How does a small antibody domain hold on to a largely helical surface where acidic side chains lie right beside greasy ones? Carboxylates are costly to bury without polar partners, while nonpolar patches need something shaped to cover them. That was the problem posed by a polymerase beta nucleotidyltransferase domain-containing protein from Hyphomicrobiales.

Target sequence: MQALFETEERRFADILAAVKECASLFGDKVVAAWIFGSVARGEDNATSDLDVALIADAPDIETIQNESIDFLTAKGEELSFSPSISTLSIADLKRLRQSDDPLWQAFLNEGLVVFGLRPESITM

Starting binder, a 116-residue nanobody: QLQLVESGGGLVQAGGSLRLSCTASGSTGTMGWFRQGPGKEREFVAVILRFAGKTYYVDSVKGRFTISRDNAKNTLYLQMNSLKSEDTAVYYCAARASPSSRYYYWGKGTRVTVSS

Here is the predicted structure of the unmutated complex.
């Protein structure tokens, strides 16, 4: 996953658990959560955001986005990370795949699945 | 425009309890408490989500403070037990104007002083 010392490995595990907990707040409305970007690639630095994608099967996208930001910002105070959250509908994800959007490529190629389905499974 | 009014602050001896309230002028999304101690930056204390209903606390207050809300009264509470001198601060209420609102609004604060 990443080449970190034992203490960073423990902190990273706690970060993954926080993202998983965040996804579970919404019952079956969130069907997947992925970490992507520089953290997923092992290329992060002190100023890197934690890039999180939440995939929702619900009309409440803006509310899910806001409450995920609120939850993970609080966790970031404890675990020293700054969340950057993208909440997408399944339809949004399918549109990204159809256009071969760079974001779709990031999910597919480097996405760390923290909760739920893989990108290709959702868009089948 | 959302308005937030805090109350319930005061002087209390260490080991004592206080209950803070924050009344919003309308319904809100997420609500939370922050505090600023003398010579310190404002810090997160506790948050309660509107839709998910989840609460989260900074480690230093876990087990001692309880956040809650009454949506019918548009009121947020902070029950503060086993108070310590380190809890001395101005406590601020913060809230989103709706579950979908991007911005937080802030109250003017209520002072809590914990004497040893």
């Amino acid at each position: 996953m990443q080449a970190l010392f034992e203490t960073e490995e423990r902190r990273f595990a706690d970060i993954l658990a926080a993202v998983k907990e965040c996804a579970s707040l919404f019952g079956d409305k969130v069907v997947a959560a992925w970490i992507f970007g520089s953290v997923a690639r092992g290329e992060d630095n002190a100023t890197s955001d934690l890039d999180v994608a939440l995939i929702a099967d619900a009309p409440d996208i803006e509310t899910i986005q806001n409450e995920s930001i609120d939850f993970l910002t609080a966790k970031g105070e404890e675990l020293s990370f700054s969340p950057s959250i993208s909440t997408l509908s399944i339809a949004d994800l399918k549109r990204l795949r159809q256009s071969d959007d760079p974001l779709w490529q990031a999910f597919l190629n480097e996405g760390l699945v923290v909760f739920g389905l893989r990108p290709e499974s959702i868009t089948m | 425009q959302l308005q937030l009014v805090e109350s319930g602050g005061g002087l209390v001896q260490a080991g004592g309890s206080l209950r803070l309230s924050c009344t919003a002028s309308g319904s809100t999304g997420t609500m939370g408490w922050f505090r600023q101690g003398p010579g310190k930056e404002r810090e997160f204390v506790a948050v309660i989500l509107r839709f998910a209903g989840k609460t989260y606390y900074v480690d230093s207050v876990k087990g001692r403070f309880t956040i809650s809300r009454d949506n019918a009264k548009n009121t947020l509470y902070l029950q503060m037990n086993s108070l310590k001198s380190e809890d001395t601060a101005v406590y601020y209420c913060a809230a989103r104007a709706s579950p979908s609102s991007r911005y937080y609004y802030w109250g003017k604060g209520t002072r809590v002083t914990v004497s040893s």

Residues are numbered sequentially along each chain, without an antibody numbering scheme. All structures and binding changes here were computed by structure prediction rather than measured.

The Y104N variant of the binder was predicted to lose a great deal of affinity. Binder Tyr104 had rested against target Asp70 and hydrogen-bonded to it, and the mutant could not be placed reliably on the target. Asparagine can donate hydrogen bonds too, but it probably lacked the reach and surface of the ring.

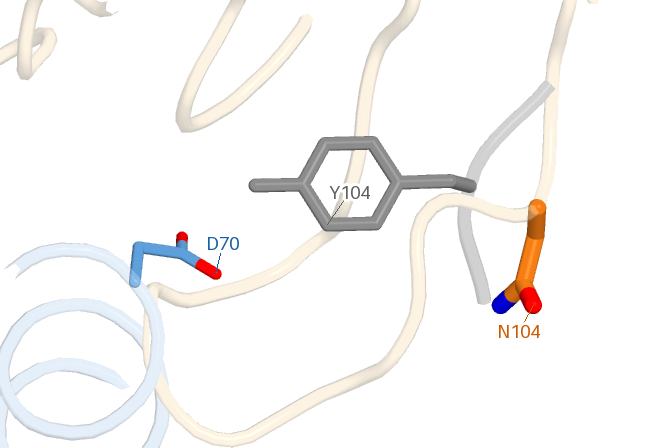
Y104N is overlaid on the earlier pose near target Asp70, with the old side chain gray, the new one orange and target residues blue. The close-ups each come from a single predicted structure, whose polar contacts are dashed; the description keeps to bonds found in a majority of the models.

The S100H substitution reduced predicted affinity for the target. Histidine kept the backbone hydrogen bond that serine had made to target Asn66, but binder Phe51 lost its packing against target Phe26 and Lys29. The larger side chain may have shifted the fit at a cost to another loop.

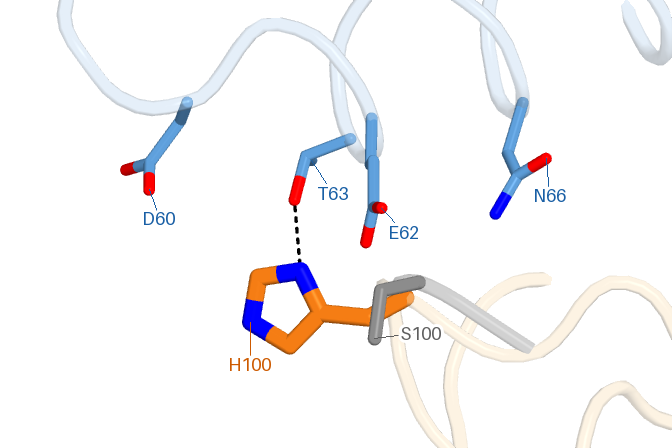
S100H is shown with target Asp60, Glu62, Thr63 and Asn66.

Against the target, L49R made for a far worse binder in the prediction. Binder Leu49 had lain against target Glu67, so a positive charge might seem a natural partner, yet no dependable complex emerged. A long, charged side chain may have been a poor fit for the space leucine filled.

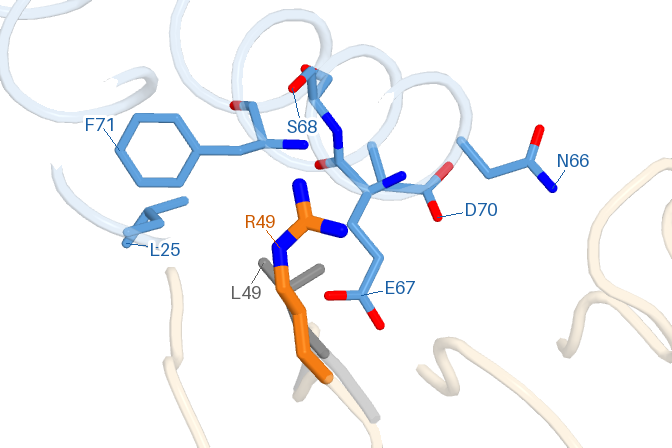
L49R is overlaid on the earlier pose among target Leu25, Glu67, Asp70 and Phe71.

Relative to the running best, still the starting design, A52E greatly weakened the modelled association. The backbone of binder Ala52 had hydrogen-bonded to target Glu67. The mutant's placement was uncertain, but repulsion between the new carboxylate and that glutamate is a plausible cause.

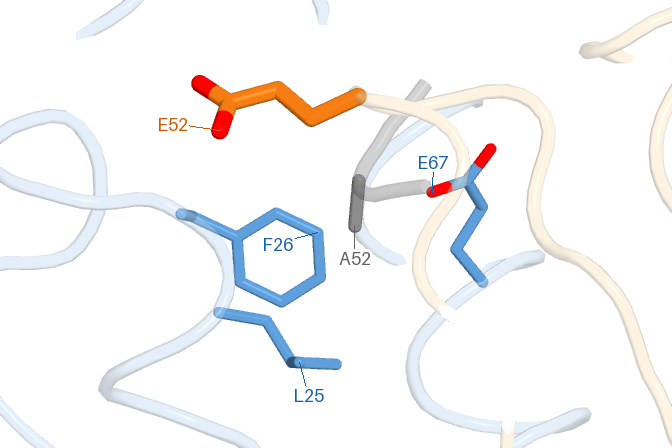
A52E is shown with target Leu25, Phe26 and Glu67.

The L49Y + F51Y variant suffered a large loss of predicted affinity. Both original residues had touched target Glu67, and binder Phe51 had also packed against target Phe26, Lys29 and Thr63. With no trustworthy structure for the mutant, extra bulk at 49 could not be separated from the added hydroxyl at 51.

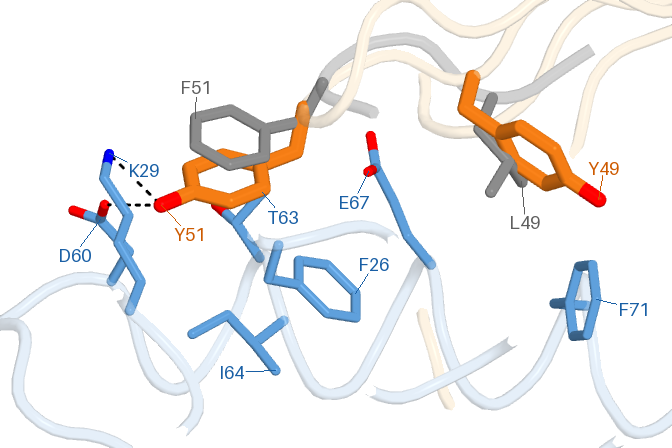
L49Y + F51Y is shown with target Phe26, Lys29, Thr63, Glu67 and Phe71.

The R96S substitution sharply reduced computed affinity. Binder Arg96 had formed a salt bridge with target Asp70 while both packing against and hydrogen-bonding to target Asn66. Serine, short and neutral, presumably could not serve both partners, and the binding mode became uncertain.

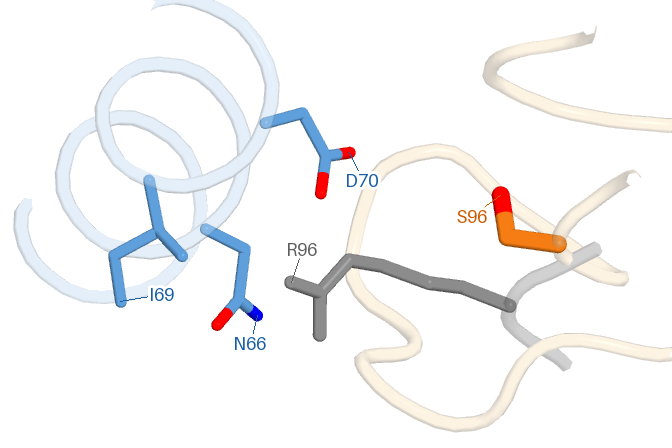
R96S is shown with target Asn66, Ile69 and Asp70.

R50S made for a better predicted binder and became the running best. Binder Arg50 had engaged target Glu67 only through its backbone, and serine kept that bond while adding one from its hydroxyl. Binder Phe51 also gained contact with target Asp60, and binder Ala52 with target Leu25 and Phe26. Removing an arginine that made no salt bridge to the target may have let the loop settle closer.

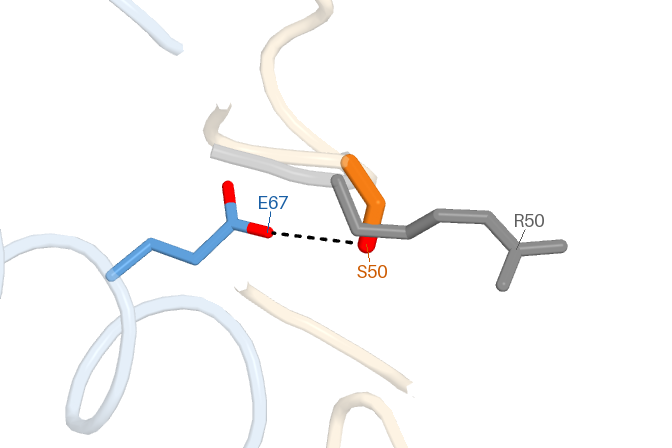
R50S is shown beside target Glu67.

Added to the R50S design, R96T + S100Y greatly weakened the predicted association. The pair removed the arginine serving target Asn66 and Asp70 and put a ring where the backbone of binder Ser100 had bonded to that asparagine. No reliable arrangement was found. Since single mutations at each position had already hurt, either could have contributed.

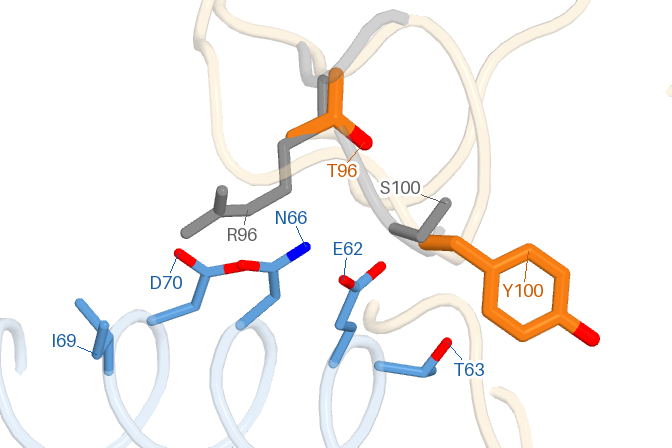
R96T + S100Y is overlaid on the earlier pose near target Glu62, Thr63, Asn66 and Asp70.

The F51Y + Y104R variant was predicted to lose much of its affinity. Binder Phe51 had been nestled among target Phe26, Lys29, Asp60, Thr63 and Ile64, while binder Tyr104 bonded to target Asp70. Arginine could in principle pair with that aspartate, but the mutant gave no credible complex, and neither mutation could be blamed alone.

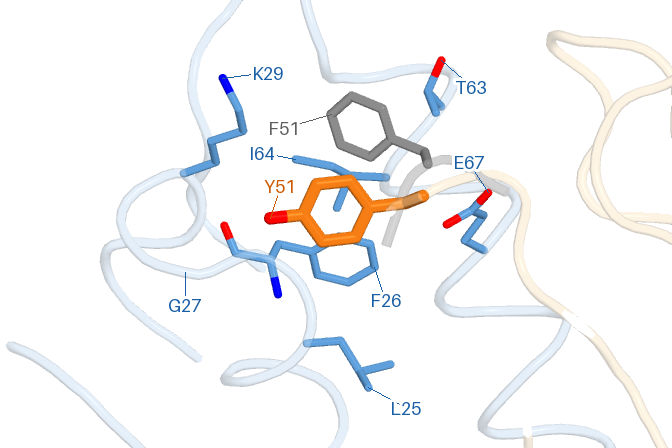
F51Y is overlaid on the earlier pose among target Phe26, Lys29, Thr63, Ile64 and Glu67.

The K54A + Y56L substitutions enhanced predicted affinity and were carried forward with R50S. Binder Lys54 had packed against target Leu25, which alanine only grazed. Leucine at 56 preserved the tyrosine's contacts with target Phe71, Ala74 and Lys75 but gave up its hydrogen bond to target Glu78, which binder Asp59 now touched. These contacts did not clearly explain the gain or show which mutation produced it.

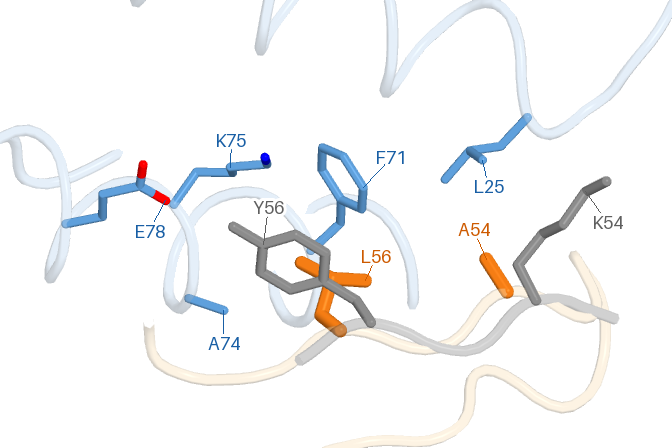
K54A + Y56L is shown with target Leu25, Phe71, Ala74, Lys75 and Glu78.

L49V made for a much worse binder as modelled. Leucine had packed against target Glu67 and Phe71, whereas the shorter valine only brushed those residues and Asp70. Binder Phe51 traded target Lys29, Asp60 and Thr63 for Leu25 and Glu67, and binder Thr30 gained a hydrogen bond to target Glu67. Being nonpolar was apparently insufficient at 49, where leucine's size and shape seemed to matter.

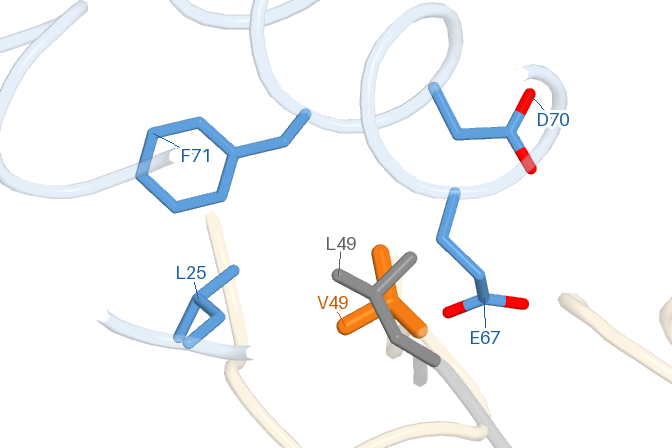
L49V is shown with target Leu25, Glu67, Asp70 and Phe71.

Relative to the running best, L49Q + R96P severely weakened the computed association. Glutamine put a polar amide where leucine had met target Glu67 and Phe71, and proline removed the side chain that held target Asn66 and Asp70. Proline may also have strained the backbone, though the prediction was too uncertain to tell.

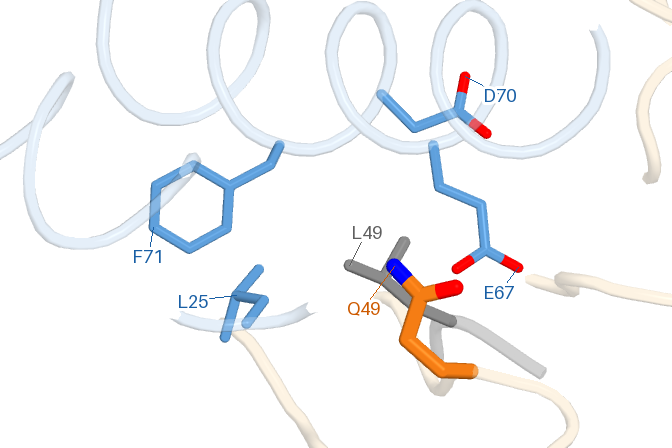
L49Q is overlaid on the earlier pose near target Leu25, Glu67, Asp70 and Phe71.

The F51L + A54K variant lost predicted affinity. The restored binder Lys54 formed a salt bridge with target Glu21 and packed against target Leu25 and Phe71. However, binder Leu51 lost the ring's contacts with target Lys29 and Asp60, keeping Phe26, Thr63 and the backbone bond to Glu67, and binder Ala52 came away from target Phe26. The new ion pair may have been too little to offset the thinner packing.

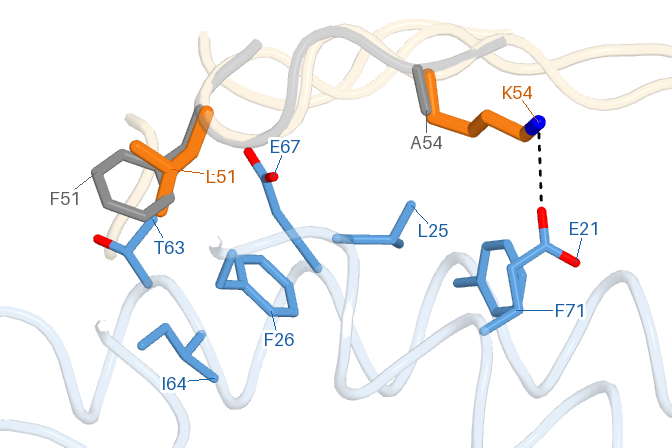
F51L + A54K is shown with target Glu21, Leu25, Phe26, Thr63 and Phe71.

The P99T substitution enhanced modelled affinity and joined the running best. Like proline, threonine packed against target Thr63 and made a backbone hydrogen bond to target Asn66, but it also hydrogen-bonded to Thr63. That added bond plausibly accounted for the gain, even though binder Ser50 lost its side-chain bond to target Glu67.

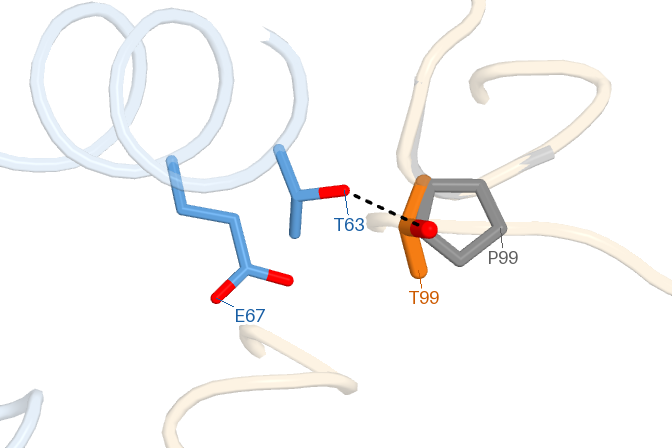
P99T is shown with target Thr63 and Glu67.

Against the target, T30I was predicted to make a far worse binder. Binder Thr30 had both touched and hydrogen-bonded to target Asp70. Isoleucine kept the branching but offered the carboxylate no donor, which may be why the mutant had no well-defined place on the target.

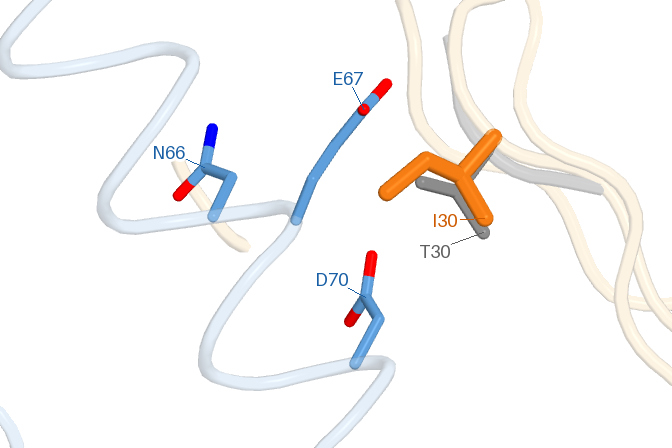
T30I is overlaid on the earlier pose near target Asn66, Glu67 and Asp70.

Compared with the running best, T30Y + A52V greatly weakened the expected association. Binder Thr30 had bonded to target Asp70, while binder Ala52 sat against target Leu25 and Phe26 with its backbone bonded to Glu67. Both replacements were larger, so crowding was possible at either site, but there was no reliable structure to check.

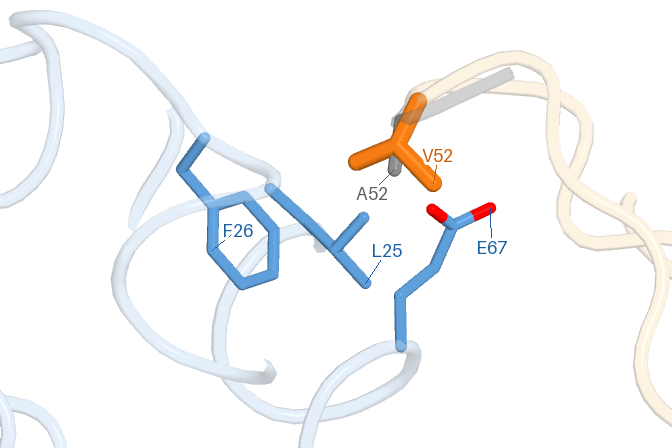
A52V is shown with target Leu25, Phe26 and Glu67.

The R96Q variant showed a steep drop in predicted affinity. Glutamine retained a hydrogen bond to target Asn66 but lost the arginine's other contacts there and its salt bridge to target Asp70. Binder Arg102 moved in on target Asn66, while binder Thr30, Phe44 and Ser100 each lost contacts. Together with R96S, this suggested that the position needed arginine's charge and reach.

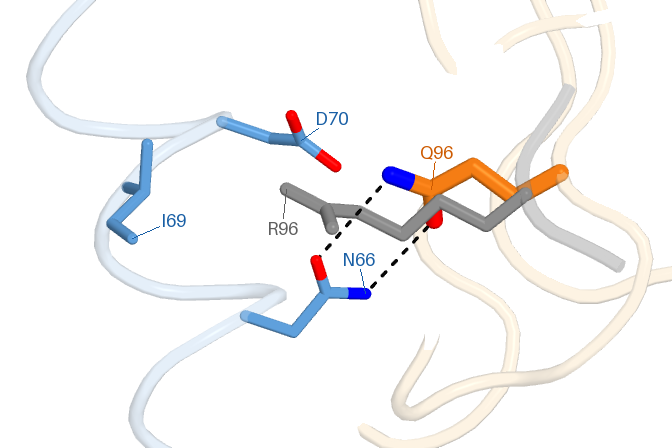
R96Q is shown with target Asn66, Ile69 and Asp70.

The T30K substitution strongly reduced computed affinity. Lysine might have replaced threonine's hydrogen bond to target Asp70 with a salt bridge, but no convincing complex formed. Its amine probably lay too far from the backbone to stand in for the hydroxyl.

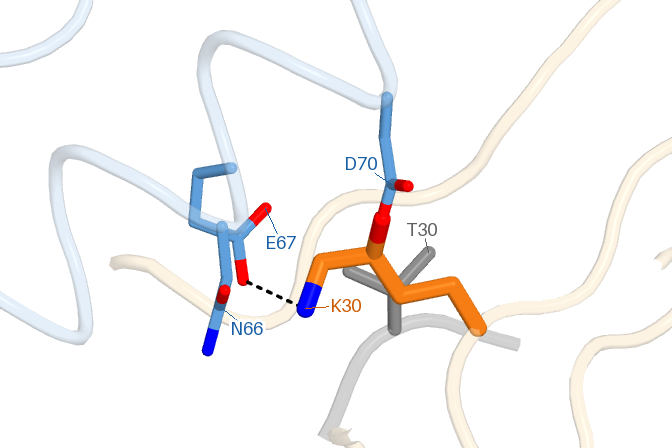
T30K is shown with target Asn66, Glu67 and Asp70.

T30V made for a far worse predicted binder. Valine lost threonine's hydrogen bond and packing with target Asp70 and leaned on target Glu67 instead. Binder Ser50 regained its side-chain bond to that glutamate, but binder Leu49 lost target Phe71. Because valine has nearly threonine's shape, with a methyl in place of the hydroxyl, this was the cleanest sign that the hydroxyl mattered.

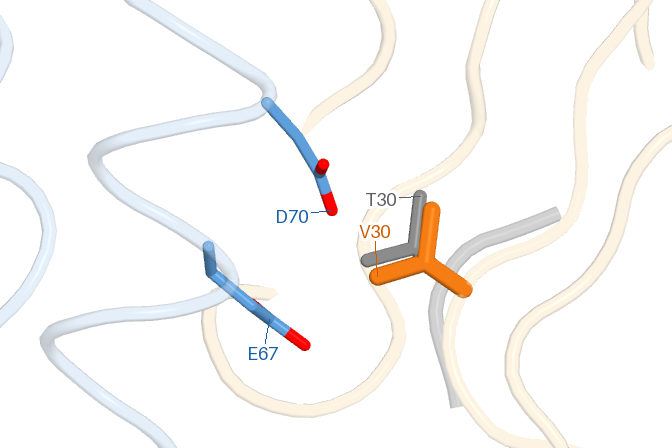
T30V is shown with target Glu67 and Asp70.

The best design overall carried R50S + K54A + Y56L + P99T. It was predicted to bind far better than the start, with a confidently modelled interface.

Final sequence: QLQLVESGGGLVQAGGSLRLSCTASGSTGTMGWFRQGPGKEREFVAVILSFAGATLYVDSVKGRFTISRDNAKNTLYLQMNSLKSEDTAVYYCAARASTSSRYYYWGKGTRVTVSS

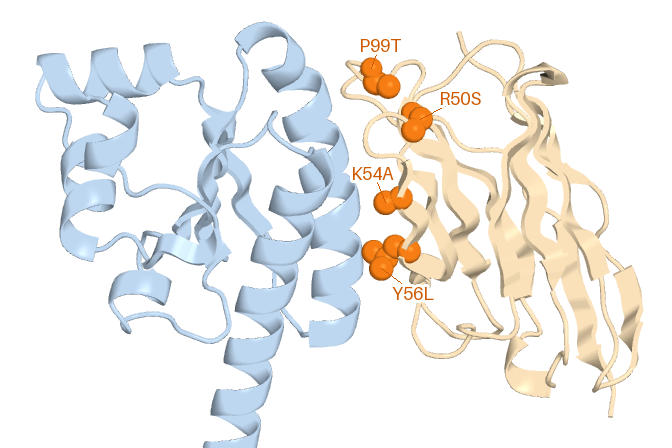
The final complex is shown with the target pale blue, the binder pale orange and the side chains that differ from the start as orange spheres.

The predictions favored a binder that surrounded target Asp70 with well-placed partners: a small hydroxyl at binder position 30, arginine at 96 and tyrosine at 104. Target Asn66 was held by that arginine and the binder backbone from 99 to 101, with threonine at 99 adding a bond to target Thr63. Target Glu67 was met by the binder backbone from 50 to 52, where the preferred side chains were a phenylalanine flanked by small residues. Leucine at binder position 49 covered target Phe71, as did leucine at 56, which was favored together with alanine at 54.

The things to avoid, by these predictions, were removing any donor from target Asp70, changing the size or polarity of binder Leu49, placing an acid at binder position 52, and adding bulk at 100. Positive charge was no general remedy for this acidic site either: it was favored at binder position 96, where it had a defined partner, and disfavored at 30, 49 and 50.